Scientist: The surface this nanobody covers is a patch of helices and neighboring strands on EthD, an ethyl tert-butyl ether degradation protein from Pseudomonadota.

The target sequence is: MHCLTVLYPPPDDPARFKDYYVKIHVPLAKQLPGLGSCAYGFPAPLGPGDAPFCVFTALFDSAEAMGQALQSEIGAKVAADVPNYSPKGAQLMHYAVEG

The starting binder is: QVQLQESGGGLVQAGGSLRLSCAVSGSSFVILQVDWYRQAPGKQRELVASLGFLGNTYYADSVKGRFTITRDNAKNTVYLQMNSLKPEDTAVYYCHAIVLLPDSDDLGSEYWGQGTQVTVSS

Computed backbone of the complex, before any changes:
């Protein structure tokens, strides 16, 4: 099982980010081929230091399934949509699920 | 496989500008990250700028405000716009990419270009 994670930096307009992300972007992201479960949230820190503004996680059966999703037509549309709500971009990472 | 080709280097007077290009070619790939490194004679290679898949950027403190990394997805090309150049920016500049290949367990295959010389005269 393989996890794709996106961390978003604080936007200039948090209300605009949340409205667009929830109403427009997330429904598009849920169309990714091979996508298992996914979730997102708007973290608050539990101590000193900064938290990302938004975290998205998605599970795939394998690293190969995740790669195919990123290379798909929907994957390209998801990536191209990010500037519409996060002009600062986002950090993308992945890992094999352990434990 | 994937190949990276840098261009746009050359000789420029201090205060001038250059735009470096890194063209990425090959079959069936996604560029996860592109970096520009530089190496001056007798020094270690250092990271100058990075651009992530979803548009986040990094710049070394020595180049912030003077260099800008951008991407043209239609051409699979990443640019480094270098303004207000200083003699200290003289180096060989290398393009480095982390690329996703669909047929591999390794989602972070690394590729390097051969480098392009930038020389800034005073």
């Amino acid at each position: 099982m393989h996890c794709l994670t996106v961390l978003y930096p604080p936007p200039d307009d948090p209300a605009r980010f949340k409205d667009y992300y929830v109403k427009i972007h997330v429904p598009l992201a849920k169309q990714l081929p091979g996508l298992g479960s996914c979730a997102y949230g708007f973290p608050a820190p539990l101590g000193p230091g900064d938290a990302p503004f938004c975290v998205f996680t998605a599970l795939f059966d394998s690293a190969e399934a995740m790669g195919q999703a990123l290379q798909s037509e929907i994957g390209a549309k998801v990536a191209a949509d990010v500037p519409n709500y996060s002009p600062k971009g986002a950090q993308l990472m992945h890992y094999a699920v352990e434990g | 496989q994937v190949q990276l080709q840098e261009s746009g280097g050359g000789l420029v007077q201090a205060g001038g500008s250059l735009r470096l290009s890194c063209a990425v070619s090959g079959s069936s790939f996604v560029i996860l990250q592109v970096d520009w490194y530089r190496q001056a004679p007798g020094k270690q290679r250092e990271l100058v700028a990075s651009l992530g898949f979803l548009g986040n950027t990094y710049y070394a403190d020595s180049v912030k405000g003077r260099f800008t990394i951008t991407r043209d997805n239609a051409k699979n090309t990443v640019y480094l716009q270098m303004n207000s150049l200083k003699p200290e920016d003289t180096a060989v500049y290398y393009c480095h990419a982390i690329v996703l290949l669909p047929d591999s367990d390794d989602l972070g295959s690394e590729y390097w270009g051969q480098g392009t010389q930038v020389t800034v005269s005073s």

Numbering runs sequentially along each chain and follows no antibody scheme. How do the two meet?

Colleague: All structures and outcomes here are computed, with none measured by experiment. In the binder's CDR2, Leu54 rests against target Val6, Ala79, Ala90 and Leu92, and forms a backbone-to-backbone hydrogen bond with Ala90. Beside it, Phe53 meets target Ala79 and Leu92, and Asn56 meets Ala90. Val30 in CDR1 and Pro102 in CDR3 touch target Gln71. Also in CDR3, Leu100 contacts target Gly67 and Leu70, Leu107 contacts target Ala63, Met66 and His94, and Asp103 lies near the target's likewise negative Glu64.

Scientist: What happens with F53R and P102L?

Colleague: Predicted binding is stronger, and both edits carry forward. Arg53 keeps the contact with target Leu92, trades Ala79 for Leu70, and hydrogen-bonds to the backbone of Leu70 and Gly75, which a phenylalanine ring cannot do. Leu102 adds target Gln68 to the Gln71 contact, while binder Leu107 loses target Met66. Either edit could account for the gain.

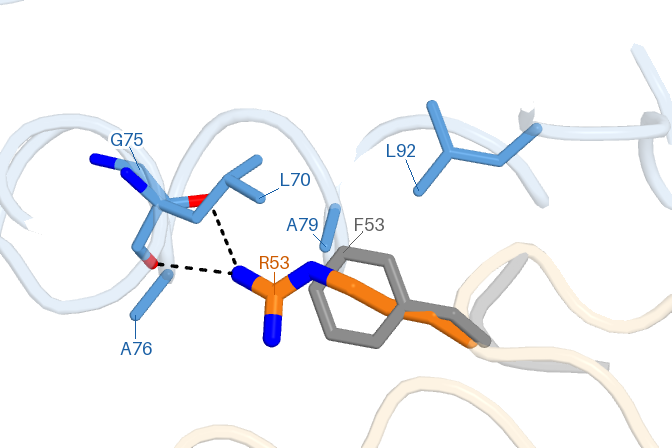
F53R is shown near target Leu70, Gly75, Ala79 and Leu92, with the old side chain gray, the new one orange and target residues blue. The close-ups each come from a single predicted structure, whose polar contacts are dashed; the text counts only contacts that most of the models share.

Scientist: How about S28N, L32V and G55D?

Colleague: The calculation strongly disfavors them and finds no reliable binding position. Beforehand, Ser28 only grazes target Gln71, Leu32 has no lasting contact, and Gly55 brushes target Lys88 and Gly89. Losing glycine's flexibility might strain CDR2, but that edit is not isolated.

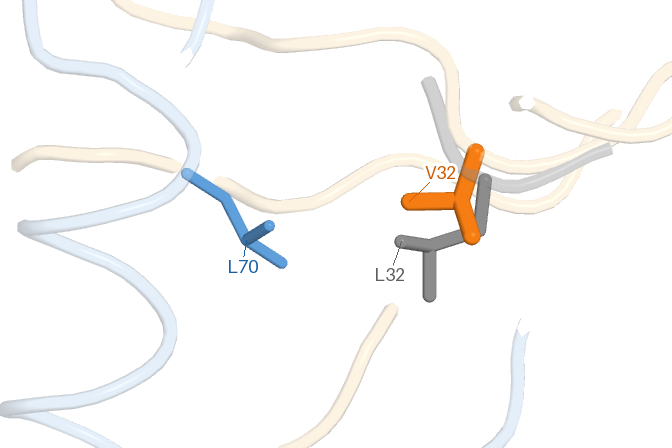
L32V is overlaid on the earlier design's pose beside target Leu70.

Scientist: And L32Q, L54V and G55R?

Colleague: Computed binding falls far below the best design so far, with no dependable pose. Valine is shorter than Leu54 and may fall short in the hydrophobic patch around target Val6, while arginine may crowd the target loop at Lys88 and Gly89.

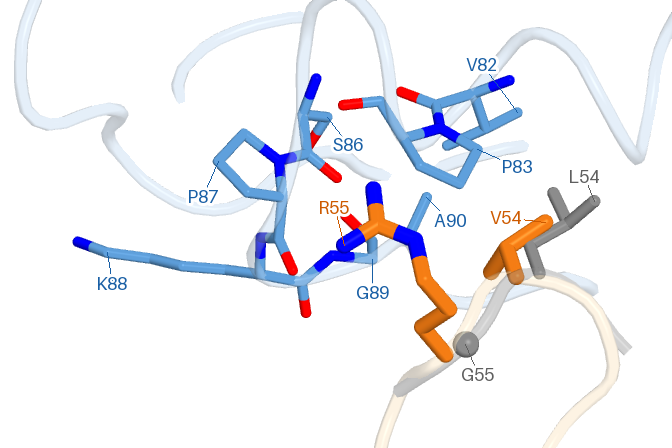
L54V and G55R are placed on the earlier pose near target Val82, Lys88, Gly89 and Ala90.

Scientist: What do Q33E in CDR1 and G108D in CDR3 do?

Colleague: The modelled interaction gets much weaker, and the binder's placement becomes uncertain. Both edits add negative charge, but neither original residue steadily touches the target, so the contacts do not explain this.

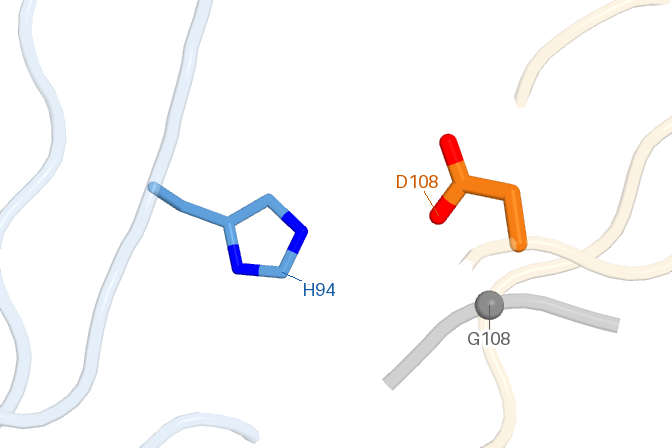
G108D is shown with target His94.

Scientist: Suppose CDR3 takes L100N and L102Q.

Colleague: That design is far inferior by the score, and its pose is unresolved. In the best design so far, Leu100 lies against target Gly67, and Leu102 against Gln68 and Gln71. Polar amides cost more to remove from water, so they may cover this helix less well.

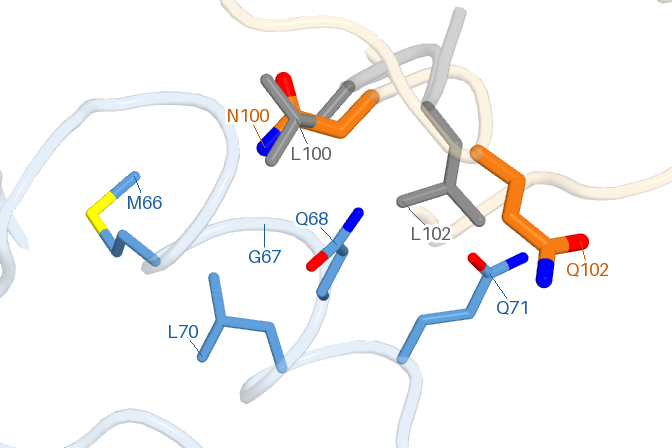
L102Q and L100N are overlaid on the earlier pose along target Gly67, Gln68 and Gln71.

Scientist: What if L102Q comes with L107K instead?

Colleague: Predicted binding is again much weaker, without a trustworthy pose. Leu107 had been lying against target His2 and His94, where a charged lysine may be harder to accommodate. Since this design shares L102Q with the previous one, that edit could also contribute to both losses.

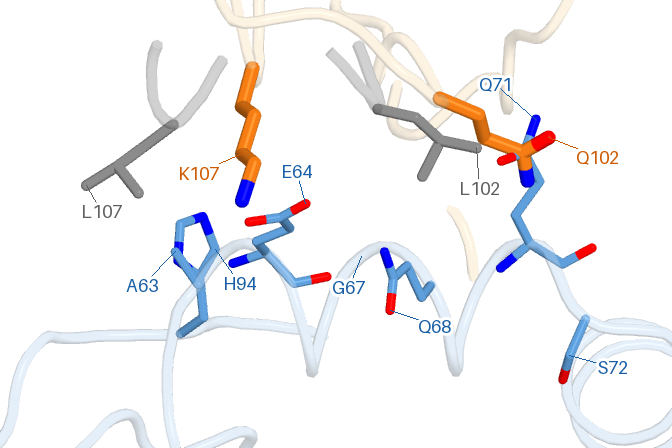
L107K and L102Q are set on the earlier pose near target Ala63, Gln68, Gln71 and His94.

Scientist: How do F29S and L54S fare?

Colleague: Computed binding goes down sharply, and no clear pose emerges. Phe29 in CDR1 only skims target Gln71, though it may support its own loop. A small, polar serine probably cannot replace the packing of Leu54 on target Val6, Ala79, Ala90 and Leu92.

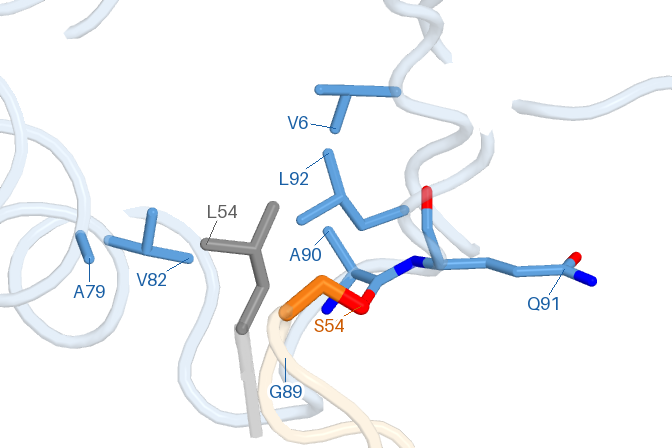
L54S is overlaid on the earlier pose among target Val6, Ala79, Ala90 and Leu92.

Scientist: What about I98R with L107Y?

Colleague: The pair is heavily disfavored by the calculation. Position 98 in CDR3 has no steady target contact before or after. Tyr107 exchanges leucine's packing on target His2 and His94 for contact with Ala63 and a backbone hydrogen bond to His94. That exchange does not obviously explain so large a loss.

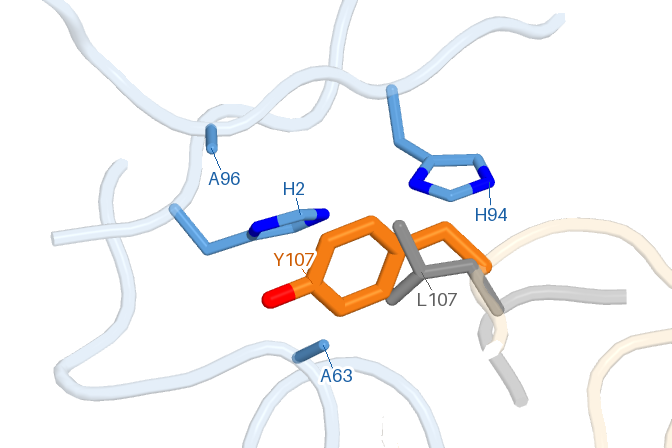
L107Y is shown with target His2, Ala63, His94 and Ala96.

Scientist: And R53F, L102P and G108R?

Colleague: The modelled interaction is far weaker than in the best design so far, with no settled pose. This amounts to the starting binder plus Arg108. Losing the hydrogen bonds from Arg53 to target Leu70 and Gly75 is a plausible cause, although the restored proline or the added arginine may matter too.

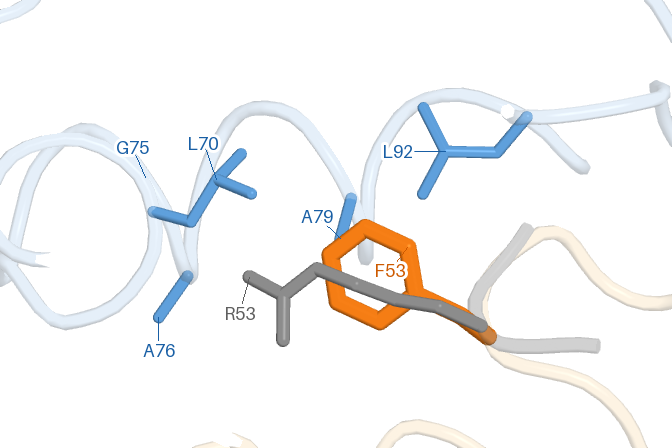
R53F is shown beside target Leu70, Gly75, Ala79 and Leu92.

Scientist: What comes of S28N, Y58N and G108D?

Colleague: Computed binding goes up, making this the best design so far. Asp108 hydrogen-bonds to target His94, where glycine had no steady contact, and a carboxylate is a natural partner for histidine. Asn28 still only grazes target Gln71, and position 58 in CDR2 has no lasting contact either way. The new bond may explain the gain. S28N and G108D each appeared in a disfavored design, so those losses probably depend on the accompanying edits.

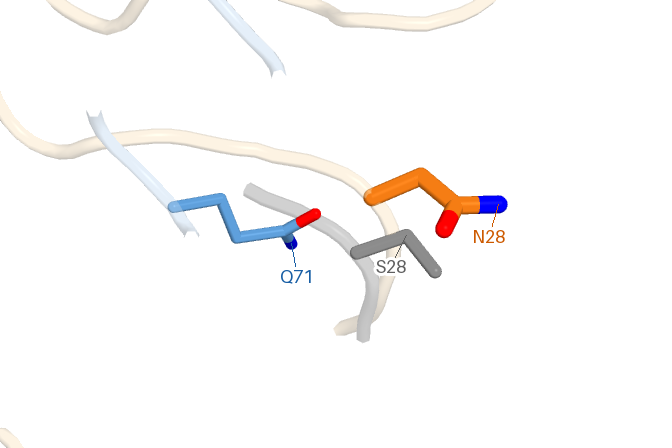
S28N is shown next to target Gln71.

Scientist: From there, what do N28T, L54W and L107T give?

Colleague: Much weaker predicted binding, and no convincing placement. Tryptophan may be too bulky for the space Leu54 occupies between target Val6, Ala79 and Leu92. Threonine also offers less nonpolar surface than Leu107 presents to target His94.

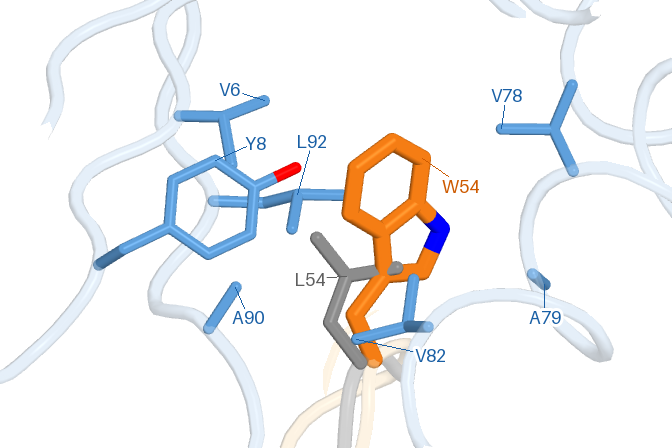
L54W is shown among target Val6, Tyr8, Ala79, Ala90 and Leu92.

Scientist: How about L54V, G55Y and L100I?

Colleague: By the score, that design is far inferior. Val54 keeps target Ala79 and Leu92 and gains Val82, but loses Val6 and Ala90, including the backbone hydrogen bond. Binder Asn56 loses Ala90 too. Tyr55 meets target Ala80, whereas glycine brushed Lys88 and Gly89, and position 100 still makes only light contact. CDR2 seems to shift from the target's loop toward its helix.

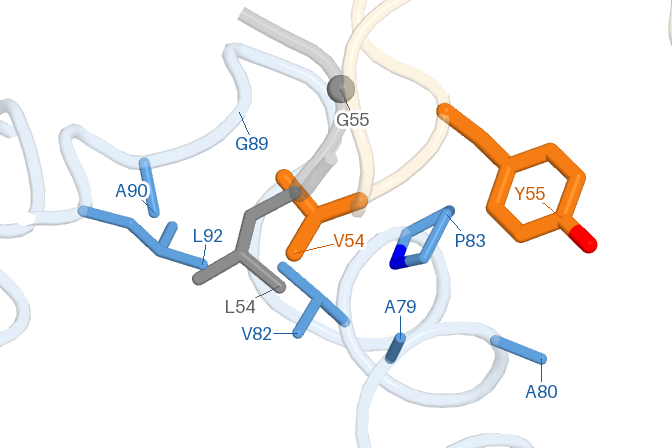
L54V and G55Y are shown with target Ala79, Ala80, Val82, Ala90 and Leu92.

Scientist: What happens with N28D, R53F and D108T?

Colleague: Computed binding drops steeply, leaving the pose uncertain. The edits remove the arginine that bonds to the backbone of target Leu70 and Gly75 and the aspartate that bonds to His94. Losing both polar anchors may be the reason, though Asp28 could contribute.

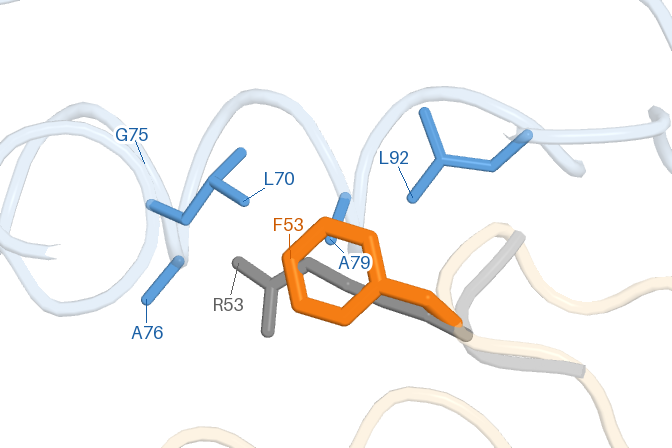
R53F is drawn against target Leu70, Gly75, Ala76, Ala79 and Leu92.

Scientist: And L54H with L100Y?

Colleague: They are strongly disfavored by the calculation, which yields no reliable pose. Histidine's polar ring probably suits the patch around target Val6 and Leu92 less well than leucine does. Tyrosine adds bulk where Leu100 lightly touches target Met66, Gly67 and Leu70.

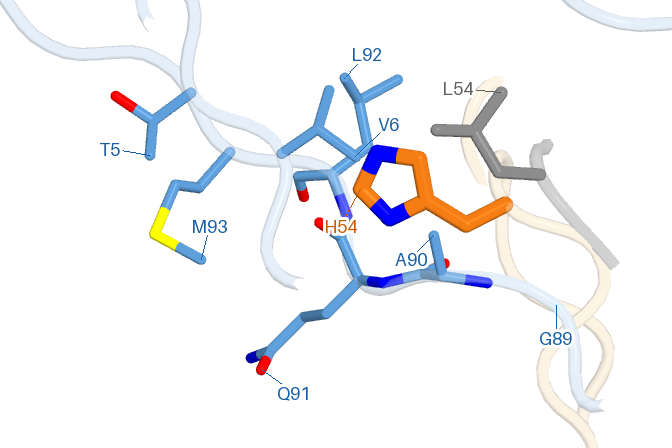
L54H is placed on the earlier pose near target Val6, Ala90 and Leu92.

Scientist: What do V30F, G55L and N56W do?

Colleague: The modelled interaction weakens greatly, with no well-defined arrangement. Val30 had fitted against target Leu70 and Gln71, Gly55 beside Lys88 and Gly89, and Asn56 against Ala90. Every replacement is larger, so crowding is a reasonable guess.

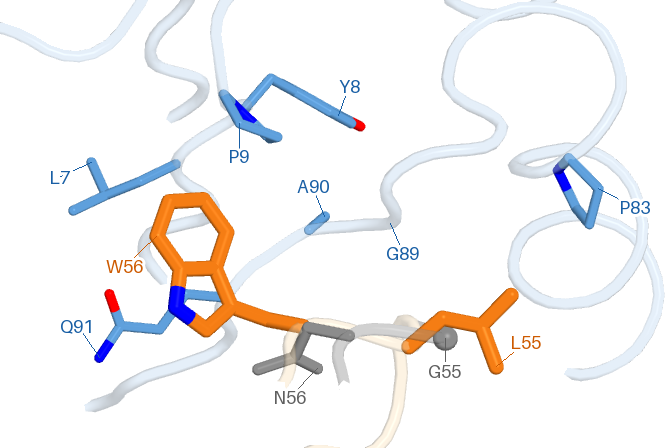
N56W and G55L are shown near target Tyr8, Pro9, Gly89 and Ala90.

Scientist: How does a design with R53L, L102I and S109A compare?

Colleague: Predicted binding is weaker, though the drop is smaller than in the previous design. Leu53 retains target Leu92 but loses arginine's packing on Leu70 and Ala79 and its hydrogen bonds. Ile102 keeps the contacts with target Gly67 and Gln71, position 109 makes no steady contact, and binder Leu100 gains target Met66. The contacts point to position 53, without isolating it.

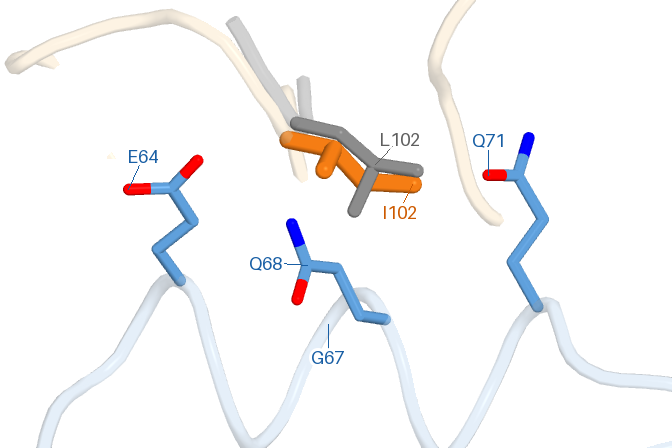
L102I is shown alongside target Glu64, Gly67, Gln68 and Gln71.

Scientist: What about V30S and L54G?

Colleague: Computed binding goes far down, and the binder has no clear position. Glycine removes the side chain that meets target Val6, Ala79, Ala90 and Leu92, while serine puts a smaller, polar group by Leu70 and Gln71. Both probably sacrifice hydrophobic packing.

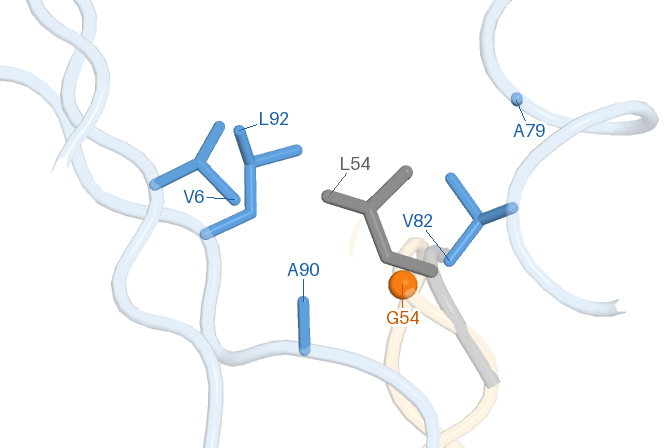
L54G is overlaid on the earlier pose among target Val6, Ala79, Ala90 and Leu92.

Scientist: And I31P, T57I and L101D?

Colleague: This design is favored by the calculation, and the edits carry forward. They fall in CDR1, CDR2 and CDR3 respectively, and none steadily touches the target before or after. Binder Leu100 gains contact with target Met66, but the contacts otherwise explain little. Proline might stiffen its loop, and aspartate might suit an exposed site.

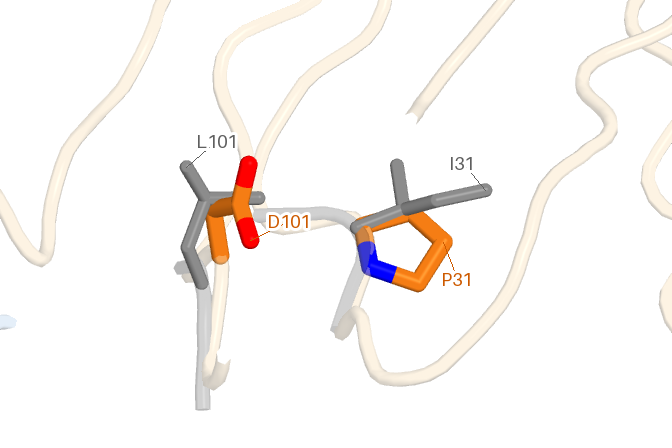
I31P and L101D are shown with no target residue close enough to draw.

Scientist: What do L32I and I98S give?

Colleague: A design superior by the score to the best design so far, so both are kept. Ile32 skims target Leu92 just as leucine did, position 98 still has no steady contact, and binder Leu100 loses target Met66. The contacts do not account for the gain.

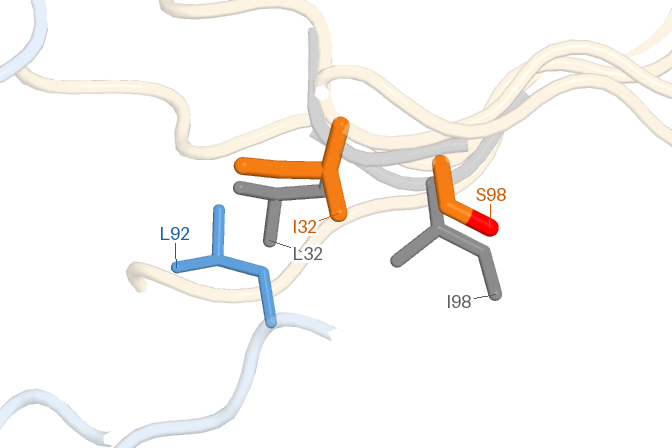
L32I and I98S are shown with target Leu92.

Scientist: Which design is best overall?

Colleague: That one, with far stronger predicted binding than the start and a confidently modelled interface. It carries S28N, I31P, L32I, F53R, T57I, Y58N, I98S, L101D, P102L and G108D.

Its sequence is: QVQLQESGGGLVQAGGSLRLSCAVSGSNFVPIQVDWYRQAPGKQRELVASLGRLGNINYADSVKGRFTITRDNAKNTVYLQMNSLKPEDTAVYYCHASVLDLDSDDLDSEYWGQGTQVTVSS

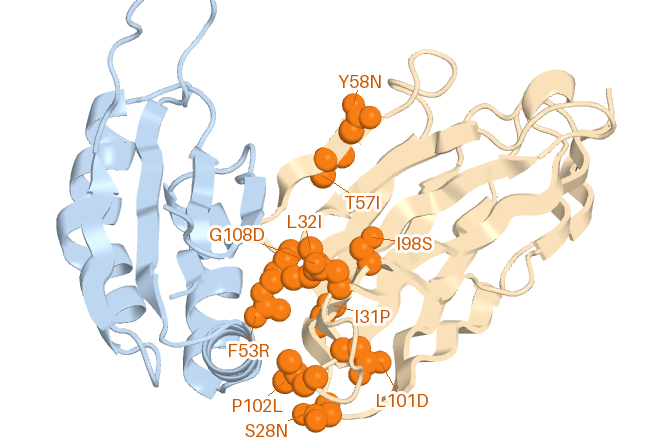
The whole final complex is shown with the target pale blue, the binder pale orange and side chains that differ from the start as orange spheres.

Scientist: So what does this target want from a binder?

Colleague: The predictions favor a CDR2 with leucine at 54, fitted against target Val6, Ala79, Ala90 and Leu92 and bonded to the backbone of Ala90, which Asn56 also touches. They favor arginine at 53, which combines packing on target Ala79 and Leu92 with a hydrogen bond to the backbone of Leu70.

Along the target helix bearing Gly67, Leu70 and Gln71, they favor modest aliphatic side chains, Val30 and Leu102, joined in the final design by a hydrogen bond from Asn28 to target Gln71. Farther along CDR3, nonpolar Leu107 covers target Ala63, and Asp108 bonds to target His94.

The edits always come in groups, so these preferences are inferences. Still, the predictions argue against making Leu54 smaller, larger or more polar, giving Gly55 a side chain, swapping Arg53 for a purely hydrophobic residue, or putting polar or aromatic side chains at binder positions 30, 100 and 107.